# Side-chain changes in a minibinder against a DUF2958 protein

The target is a DUF2958 domain-containing protein from Cupriavidus basilensis: MENKLHTQLLQKMAGYPLGSQAEANDPVVVAKLLDVAGSATWWLTEYDPEDRIGFCYVTGLAYDEWGTVSIDELFEMWMTFATDPRRNVWRVQTTKPGIGTPRIELDRSFEPKLFSEVKAMVAKYALRASNAV

The starting binder is a helical minibinder of 93 residues: MKISKDEIEEDLKELKELLKKIVLSMLELVILLESGGDEDEIIEVKERMEKLKAKFNKLYEKLEETNPDIDEFIAKAWDEVNAYVAEVWPKLN

Folding the sequences together gives this model.
């Protein structure tokens, strides 16, 4: 089974190998990956197609932070809708490739933009969520 | 605490409808990401999903106090929603 995320990133992130934006004060965020069932977002600035490693800013977890992510590991996260809601929150069952549908998706509408613009957008939506409470 | 049988039945129906709406919102999100929905659309779906989750949790807490088998009811509701979504979900693969 071919890694769909790798194929998409190979095209979208051509010209942005690891280290390519190391000297930029405000790098370009080229691609966005989203956990459909969870809260995490990966804002990718660089991609190594040989090792399938993305350099990214990660939001929606305990801390917003820079790091690397394995695109093969993300691709291996699939999901089905399962009948095991043991708490007062709903859950999906995480599965293997070929069972259900991919949990991590590339946002095909995302246009490249500066990291400073991404941080402003993330802050705007975090404030909007806080005010809705 | 005195809750009528009719009120309990209506609340259980509401809980199931909330579960269905949450699962359909996840499907909508996948479709938006694949078809190129804009950031505002994606955020709106995620915000709507969080509101539905909050309503679900609040209603679950109310029903849990008087319905010790509520988790079994939710498991059956998941089965019904999963059967419906399974007919739609393969179109996304």

The target site includes strand residues L34 and E105, the V36–A40 loop, the aromatic residues F81 and W90, and a helix bearing Y125 and R128. All structures and binding outcomes here are computed predictions, not measurements.

Each mutant is made from the template, the best design so far, and compared with it. Changes carry forward only when predicted binding improves.

## E44K

Binder E44, in helix 2, grazes target R128. Would E44K give the target a stronger partner?

Prediction: No, a weaker one. The mutant cannot be placed reliably on the target, perhaps because lysine brings a positive charge near the arginine.

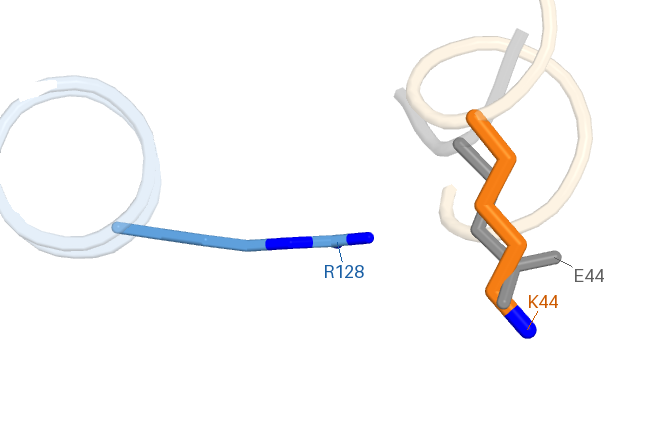
E44K near target R128, with the old side chain gray, the new one orange and the target blue. Here and below, any dashes link polar atoms that lie close in one sampled model; the discussion ignores those that don't recur across predictions.

## I22V/G36S

Binder I22 in helix 1 rests on target W90, while loop residue G36 skims target R108 and S109. Does I22V/G36S make the binder stickier?

Prediction: No, about equally sticky. Valine still meets target W90, and serine lies against target R108. Binder E39 trades contact with target M121 for a hydrogen bond to target S109, so gains and losses may cancel.

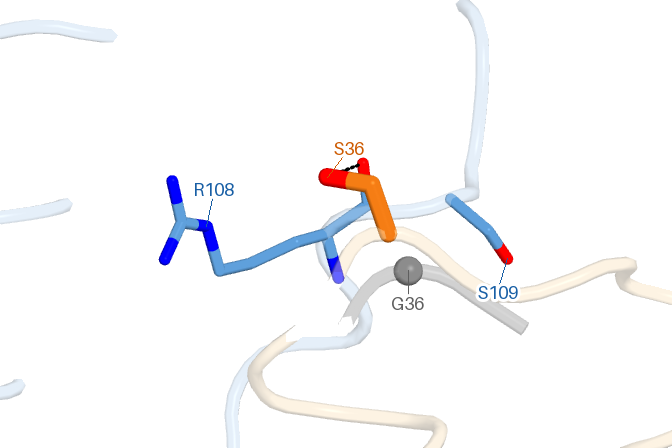
G36S beside target R108 and S109.

## L29G/D40E

Binder L29 in helix 1 sits against target L34 and V36, and D40 in helix 2 hydrogen-bonds to target Y125. Does L29G/D40E affect binding at all?

Prediction: Yes, it weakens it, leaving no dependable pose. Glycine removes a hydrophobic side chain and may loosen the helix, though neither change is tested alone.

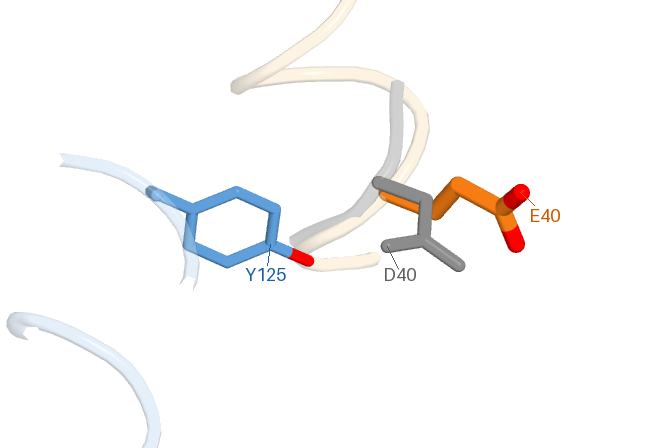
D40E beside target Y125, with the mutant overlaid on the template's pose.

## K46Y

Binder K46 in helix 2 lightly contacts target L34, D35, G38 and S39. Does the K46Y mutant hold on more tightly?

Prediction: Seemingly not; its grip loosens. Its placement is uncertain, but a rigid ring may fit this loop less well than a flexible, positive side chain.

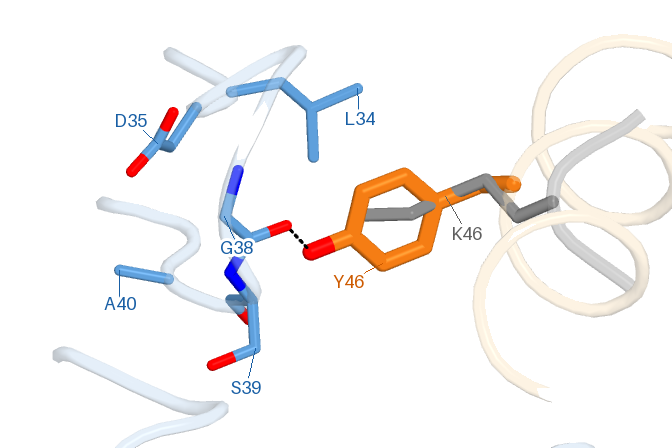
K46Y among target L34, D35, G38, S39 and A40.

## I42W

Binder I42 in helix 2 just reaches target K32, L34, D107 and S109. What would you anticipate from I42W?

Prediction: A decline in binding. No clear pose emerges, possibly because tryptophan is too bulky for this space.

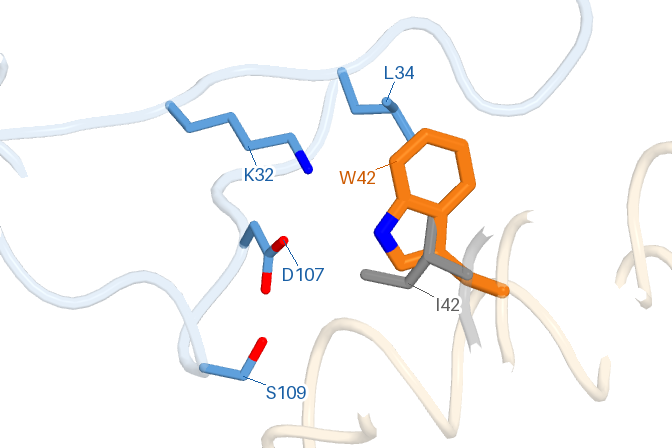
I42W among target K32, L34, D107 and S109.

## M49K/K53Y

In binder helix 2, M49 brushes target V36 and K53 leans on target W90. Does M49K/K53Y give the target a stronger partner?

Prediction: Yes, a stronger partner, which becomes the template. The binder shifts, and its I22 leaves target W90. Lysine hydrogen-bonds to the backbone of target V36 and G38, and tyrosine to that of target A37. Together they probably anchor the loop through its exposed backbone groups.

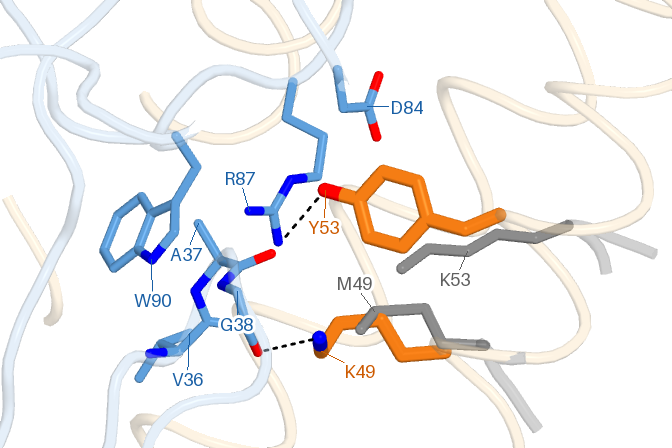
M49K/K53Y with target residues including V36, A37, G38 and W90.

## L29D/L33V/I74Y/N82E

In binder helix 1, L29 touches target V36, while L33 contacts target L34, E105 and D107 and shares a backbone hydrogen bond with target R108. Binder I74 and N82 in helix 3 lack steady contacts. Does L29D/L33V/I74Y/N82E make the binder stickier?

Prediction: No, far less sticky, with no reliable pose. Charging one interface leucine position and shortening another plausibly spoils hydrophobic packing, although any of the four changes could contribute.

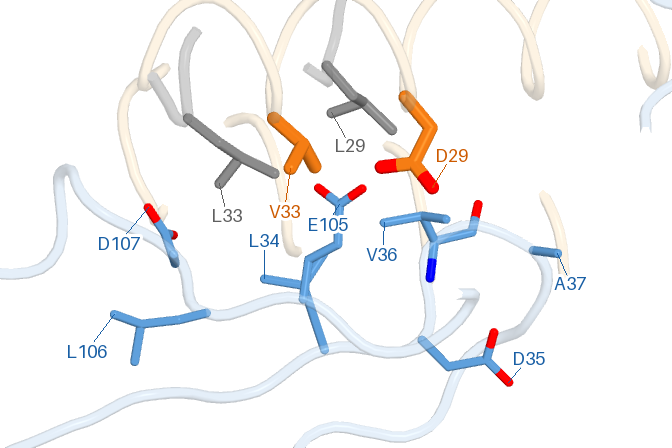
L29D/L33V facing target L34–A37 and E105–D107.

## I74M

Binder I74 in helix 3 has no lasting target contact. Does I74M do anything to binding?

Prediction: Yes, it strengthens it, and the change is kept. Methionine reaches target W90, suggesting that its longer, flexible chain can settle against a ring that branched isoleucine misses.

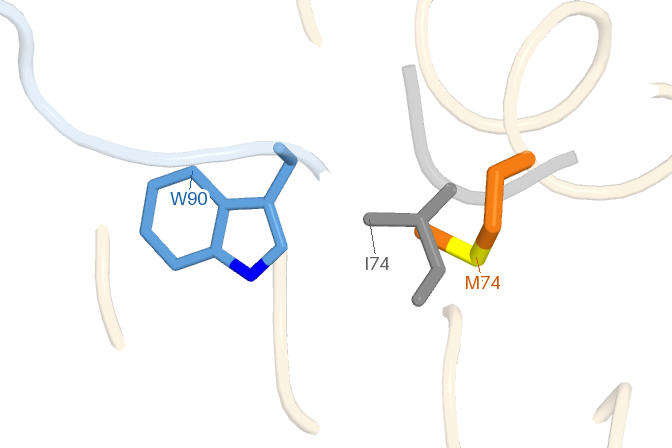
I74M beside target W90, with the previous binder overlaid on the new pose.

## D40S

Binder D40, early in helix 2, now only grazes target Y125. Does the D40S mutant hold on more tightly?

Prediction: Seemingly not; its grip loosens. Serine makes no steady contact. So faint a lost contact explains little, though the acid may have attracted the positive residues of the target helix.

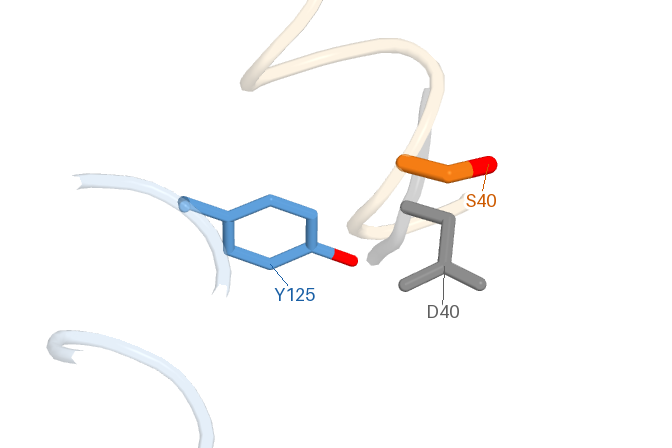
D40S near target Y125.

## L33E

Binder L33 in helix 1 nestles against target L34, E105 and D107. What would you expect from L33E?

Prediction: A large decline in binding. The mutant finds no convincing pose. Glutamate probably both sacrifices hydrophobic contact and repels the two target acids.

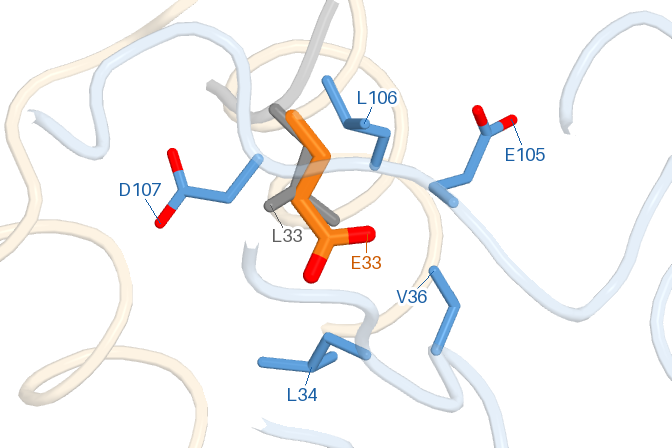
L33E near target L34, V36 and E105–D107, with the mutant overlaid on the template's pose.

## M26I/V30I/E34R/K46R

In binder helix 1, M26 contacts target V36, A37, F81 and V92, and binder V30 meets target V36. Binder E34 lies near like-charged target E105 and has a backbone hydrogen bond with target R108. Binder K46 touches target L34 and bonds to the target S39 backbone. Does M26I/V30I/E34R/K46R make a stronger partner?

Prediction: Yes, and all four changes enter the template. Both isoleucines touch target V36. Binder R34 forms a salt bridge with target E105 and a hydrogen bond to target T101. Binder R46 hydrogen-bonds to target T41 and the backbone of target D35, S39 and A40. Relieved repulsion and arginine's multiple hydrogen-bond donors are likely contributors, but neither is isolated.

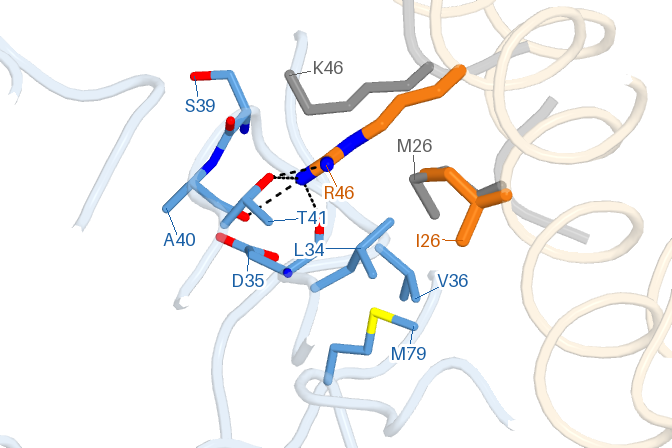
M26I/K46R with target L34–V36, S39–T41 and M79.

## I42N/N82W

Binder I42 skims target D107 and S109. In helix 3, binder N82 rests on target F81 and hydrogen-bonds to its backbone. Does I42N/N82W make the binder stickier?

Prediction: No, about equally sticky. The new asparagine hydrogen-bonds to target D107 and S109, while tryptophan touches target F81 without the backbone bond. Nearby bonds also rearrange, apparently for no net gain.

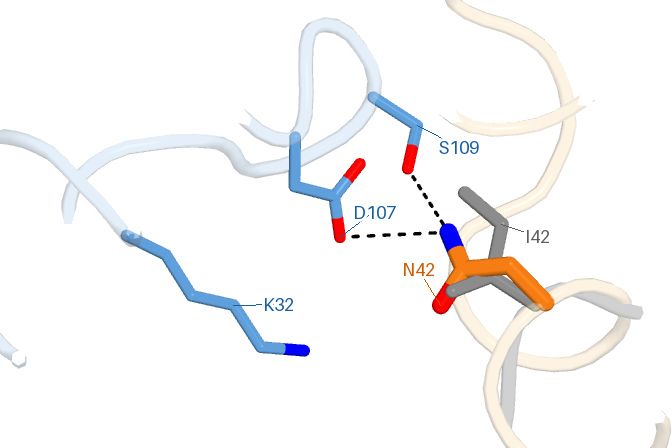
I42N near target K32, D107 and S109.

## D38S/E39D/E47I/W78L

Binder loop residue D38 grazes target S109. In binder helix 2, E39 pairs with target K32 and bonds to target S109, and E47 pairs with target R128. Binder W78 in helix 3 contacts target F81, T83, R91 and the V89 backbone. Does D38S/E39D/E47I/W78L affect binding?

Prediction: Not really, it is neutral. Aspartate keeps the salt bridge to target K32, isoleucine lies against target R128 and A129, and leucine covers target F81–T83. Binder D40 now pairs with target R128, perhaps offsetting the lost bridge.

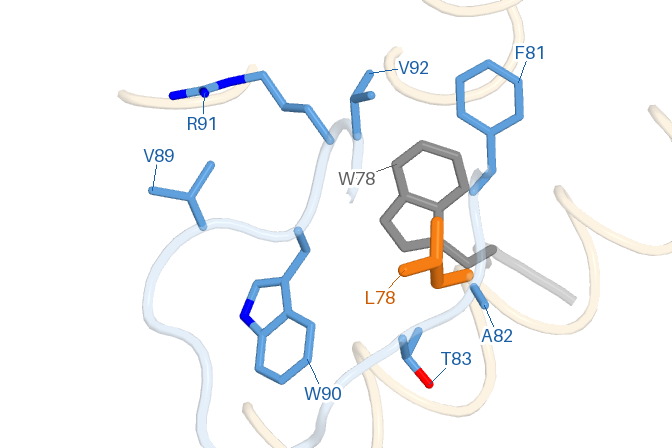
W78L with target F81–T83 and V89–V92.

## I26R/R34E/G37Q/F56W

Binder I26 contacts target V36, A37 and F81, and binder R34 pairs with target E105. Binder loop residue G37 has a backbone bond to target S109, and F56 in helix 2 meets target W90. Does the I26R/R34E/G37Q/F56W mutant hold on more tightly?

Prediction: Seemingly not; its grip loosens greatly. The pose shifts, binder positions 26 and 78 lose target F81, and binder Y53 loses its bond to target A37. A charge in a hydrophobic patch and renewed repulsion from target E105 are plausible causes, though the other two changes also lose contacts.

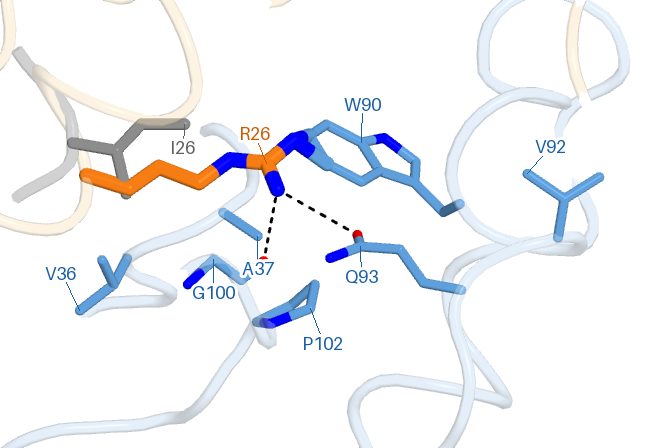
I26R with target residues including V36, A37, W90 and V92.

## E39W/E44D/V85M/P90K

Binder E39 pairs with target K32 and bonds to target S109, close to acidic target D107. Binder V85 in helix 3 brushes target F81, while binder E44 and P90 lack steady contacts. What would you anticipate from E39W/E44D/V85M/P90K?

Prediction: An improvement in binding, giving a new template. Tryptophan lies against target W43, F110, K113 and M121, aspartate forms a salt bridge with target R128, and methionine meets target F81 and T101. Lysine finds no steady partner. Broader packing and better charge matching may share the credit.

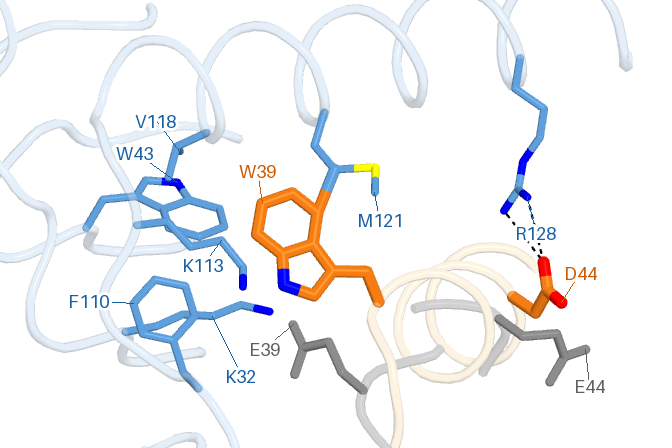
E39W/E44D with target residues including W43, F110, M121 and R128.

## E47F/K49L

In helix 2, binder E47 pairs with target R128, and binder K49 hydrogen-bonds to the backbone of target A37 and G38. Would E47F/K49L give the target a stronger partner?

Prediction: No, a much weaker one. Phenylalanine rests on target R128 and A129, while leucine only grazes target V36. Leucine's side chain cannot hydrogen-bond to the loop, a likely cost, though the bulky ring replacing a salt bridge may also matter.

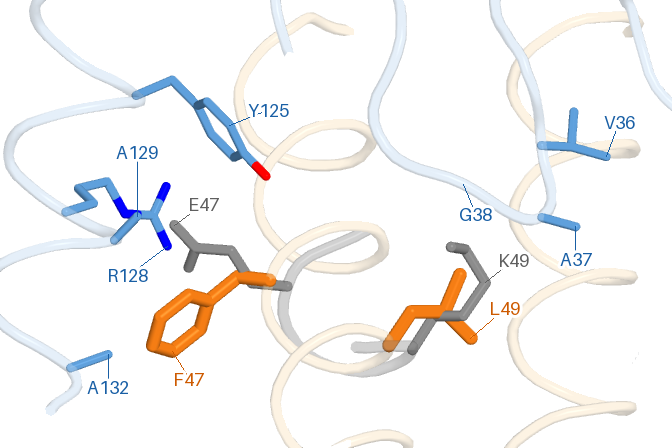
E47F/K49L near target V36–G38, Y125, R128, A129 and A132.

## E47I/W78L

Binder E47 pairs with target R128. Binder W78 contacts target F81, A82 and W90 and hydrogen-bonds to target T83. Does E47I/W78L make this template stickier?

Prediction: Yes, stickier, and both changes stay. Isoleucine meets target R128 and A129, leucine meets target F81 and A82, and binder D40 gains a salt bridge with target K124. Compact hydrophobic chains may suit these surfaces. The pair is neutral alongside D38S/E39D on an earlier template, so context seems to matter.

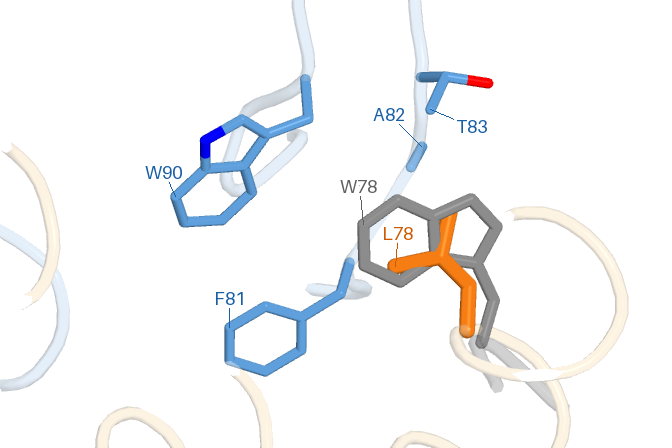
W78L beside target F81, A82, T83 and W90.

## K51V/A86M

Binder K51 in helix 2 touches target A132, and A86 in helix 3 skims target T101. Does K51V/A86M do anything to binding?

Prediction: Not really, it is neutral. Valine loses contact while methionine reaches target G100, seemingly an even trade.

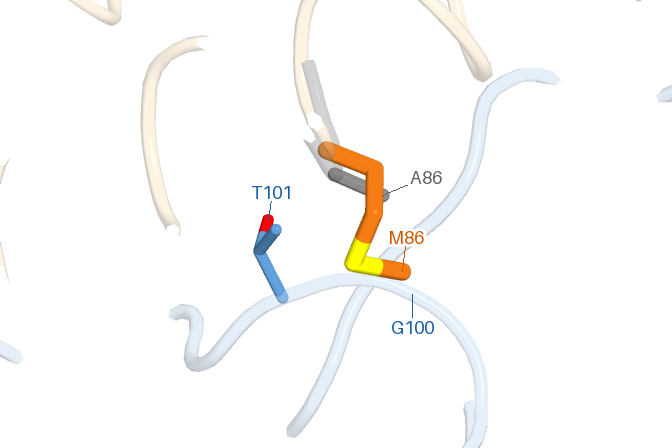
A86M near target G100 and T101.

## The resulting binder

The best design is the E47I/W78L mutant, predicted to bind far better than the start. In full, it carries M26I/V30I/E34R/E39W/E44D/K46R/E47I/M49K/K53Y/I74M/W78L/V85M/P90K.

Its sequence is: MKISKDEIEEDLKELKELLKKIVLSILELIILLRSGGDWDEIIDVRIRKEKLYAKFNKLYEKLEETNPDIDEFMAKALDEVNAYMAEVWKKLN

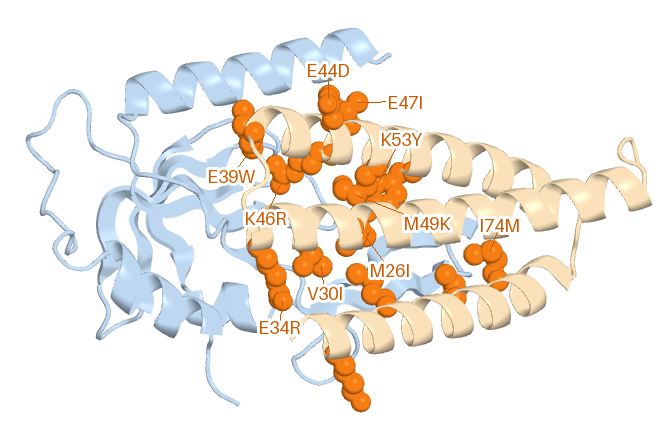
The final complex, with the target pale blue, the binder pale orange and side chains that differ from the start as orange spheres.

## What this target wants from a binder

The predictions favor hydrogen-bond donors facing the target's D35–A40 backbone, supplied by binder R46, K49 and Y53. Beside them, they favor hydrophobic side chains at binder positions 26, 29, 30 and 33, covering target L34, V36 and F81, with binder R34 opposite target E105.

Along the target helix, the favored design places binder W39 against target M121 and Y125, binder D40 and D44 near target R128, and binder I47 against target A129. Binder L78 and M85 cover target F81. Most gains come from grouped changes, so individual roles are inferred. Only I74M improves predicted binding alone, although its contact with target W90 is not evident in the final model.

The predictions disfavor mutants with charges at binder positions 26, 29 or 33, lysine at 44, serine at 40, tryptophan at 42 or tyrosine at 46, as well as those that give up the hydrogen bonds to the target loop.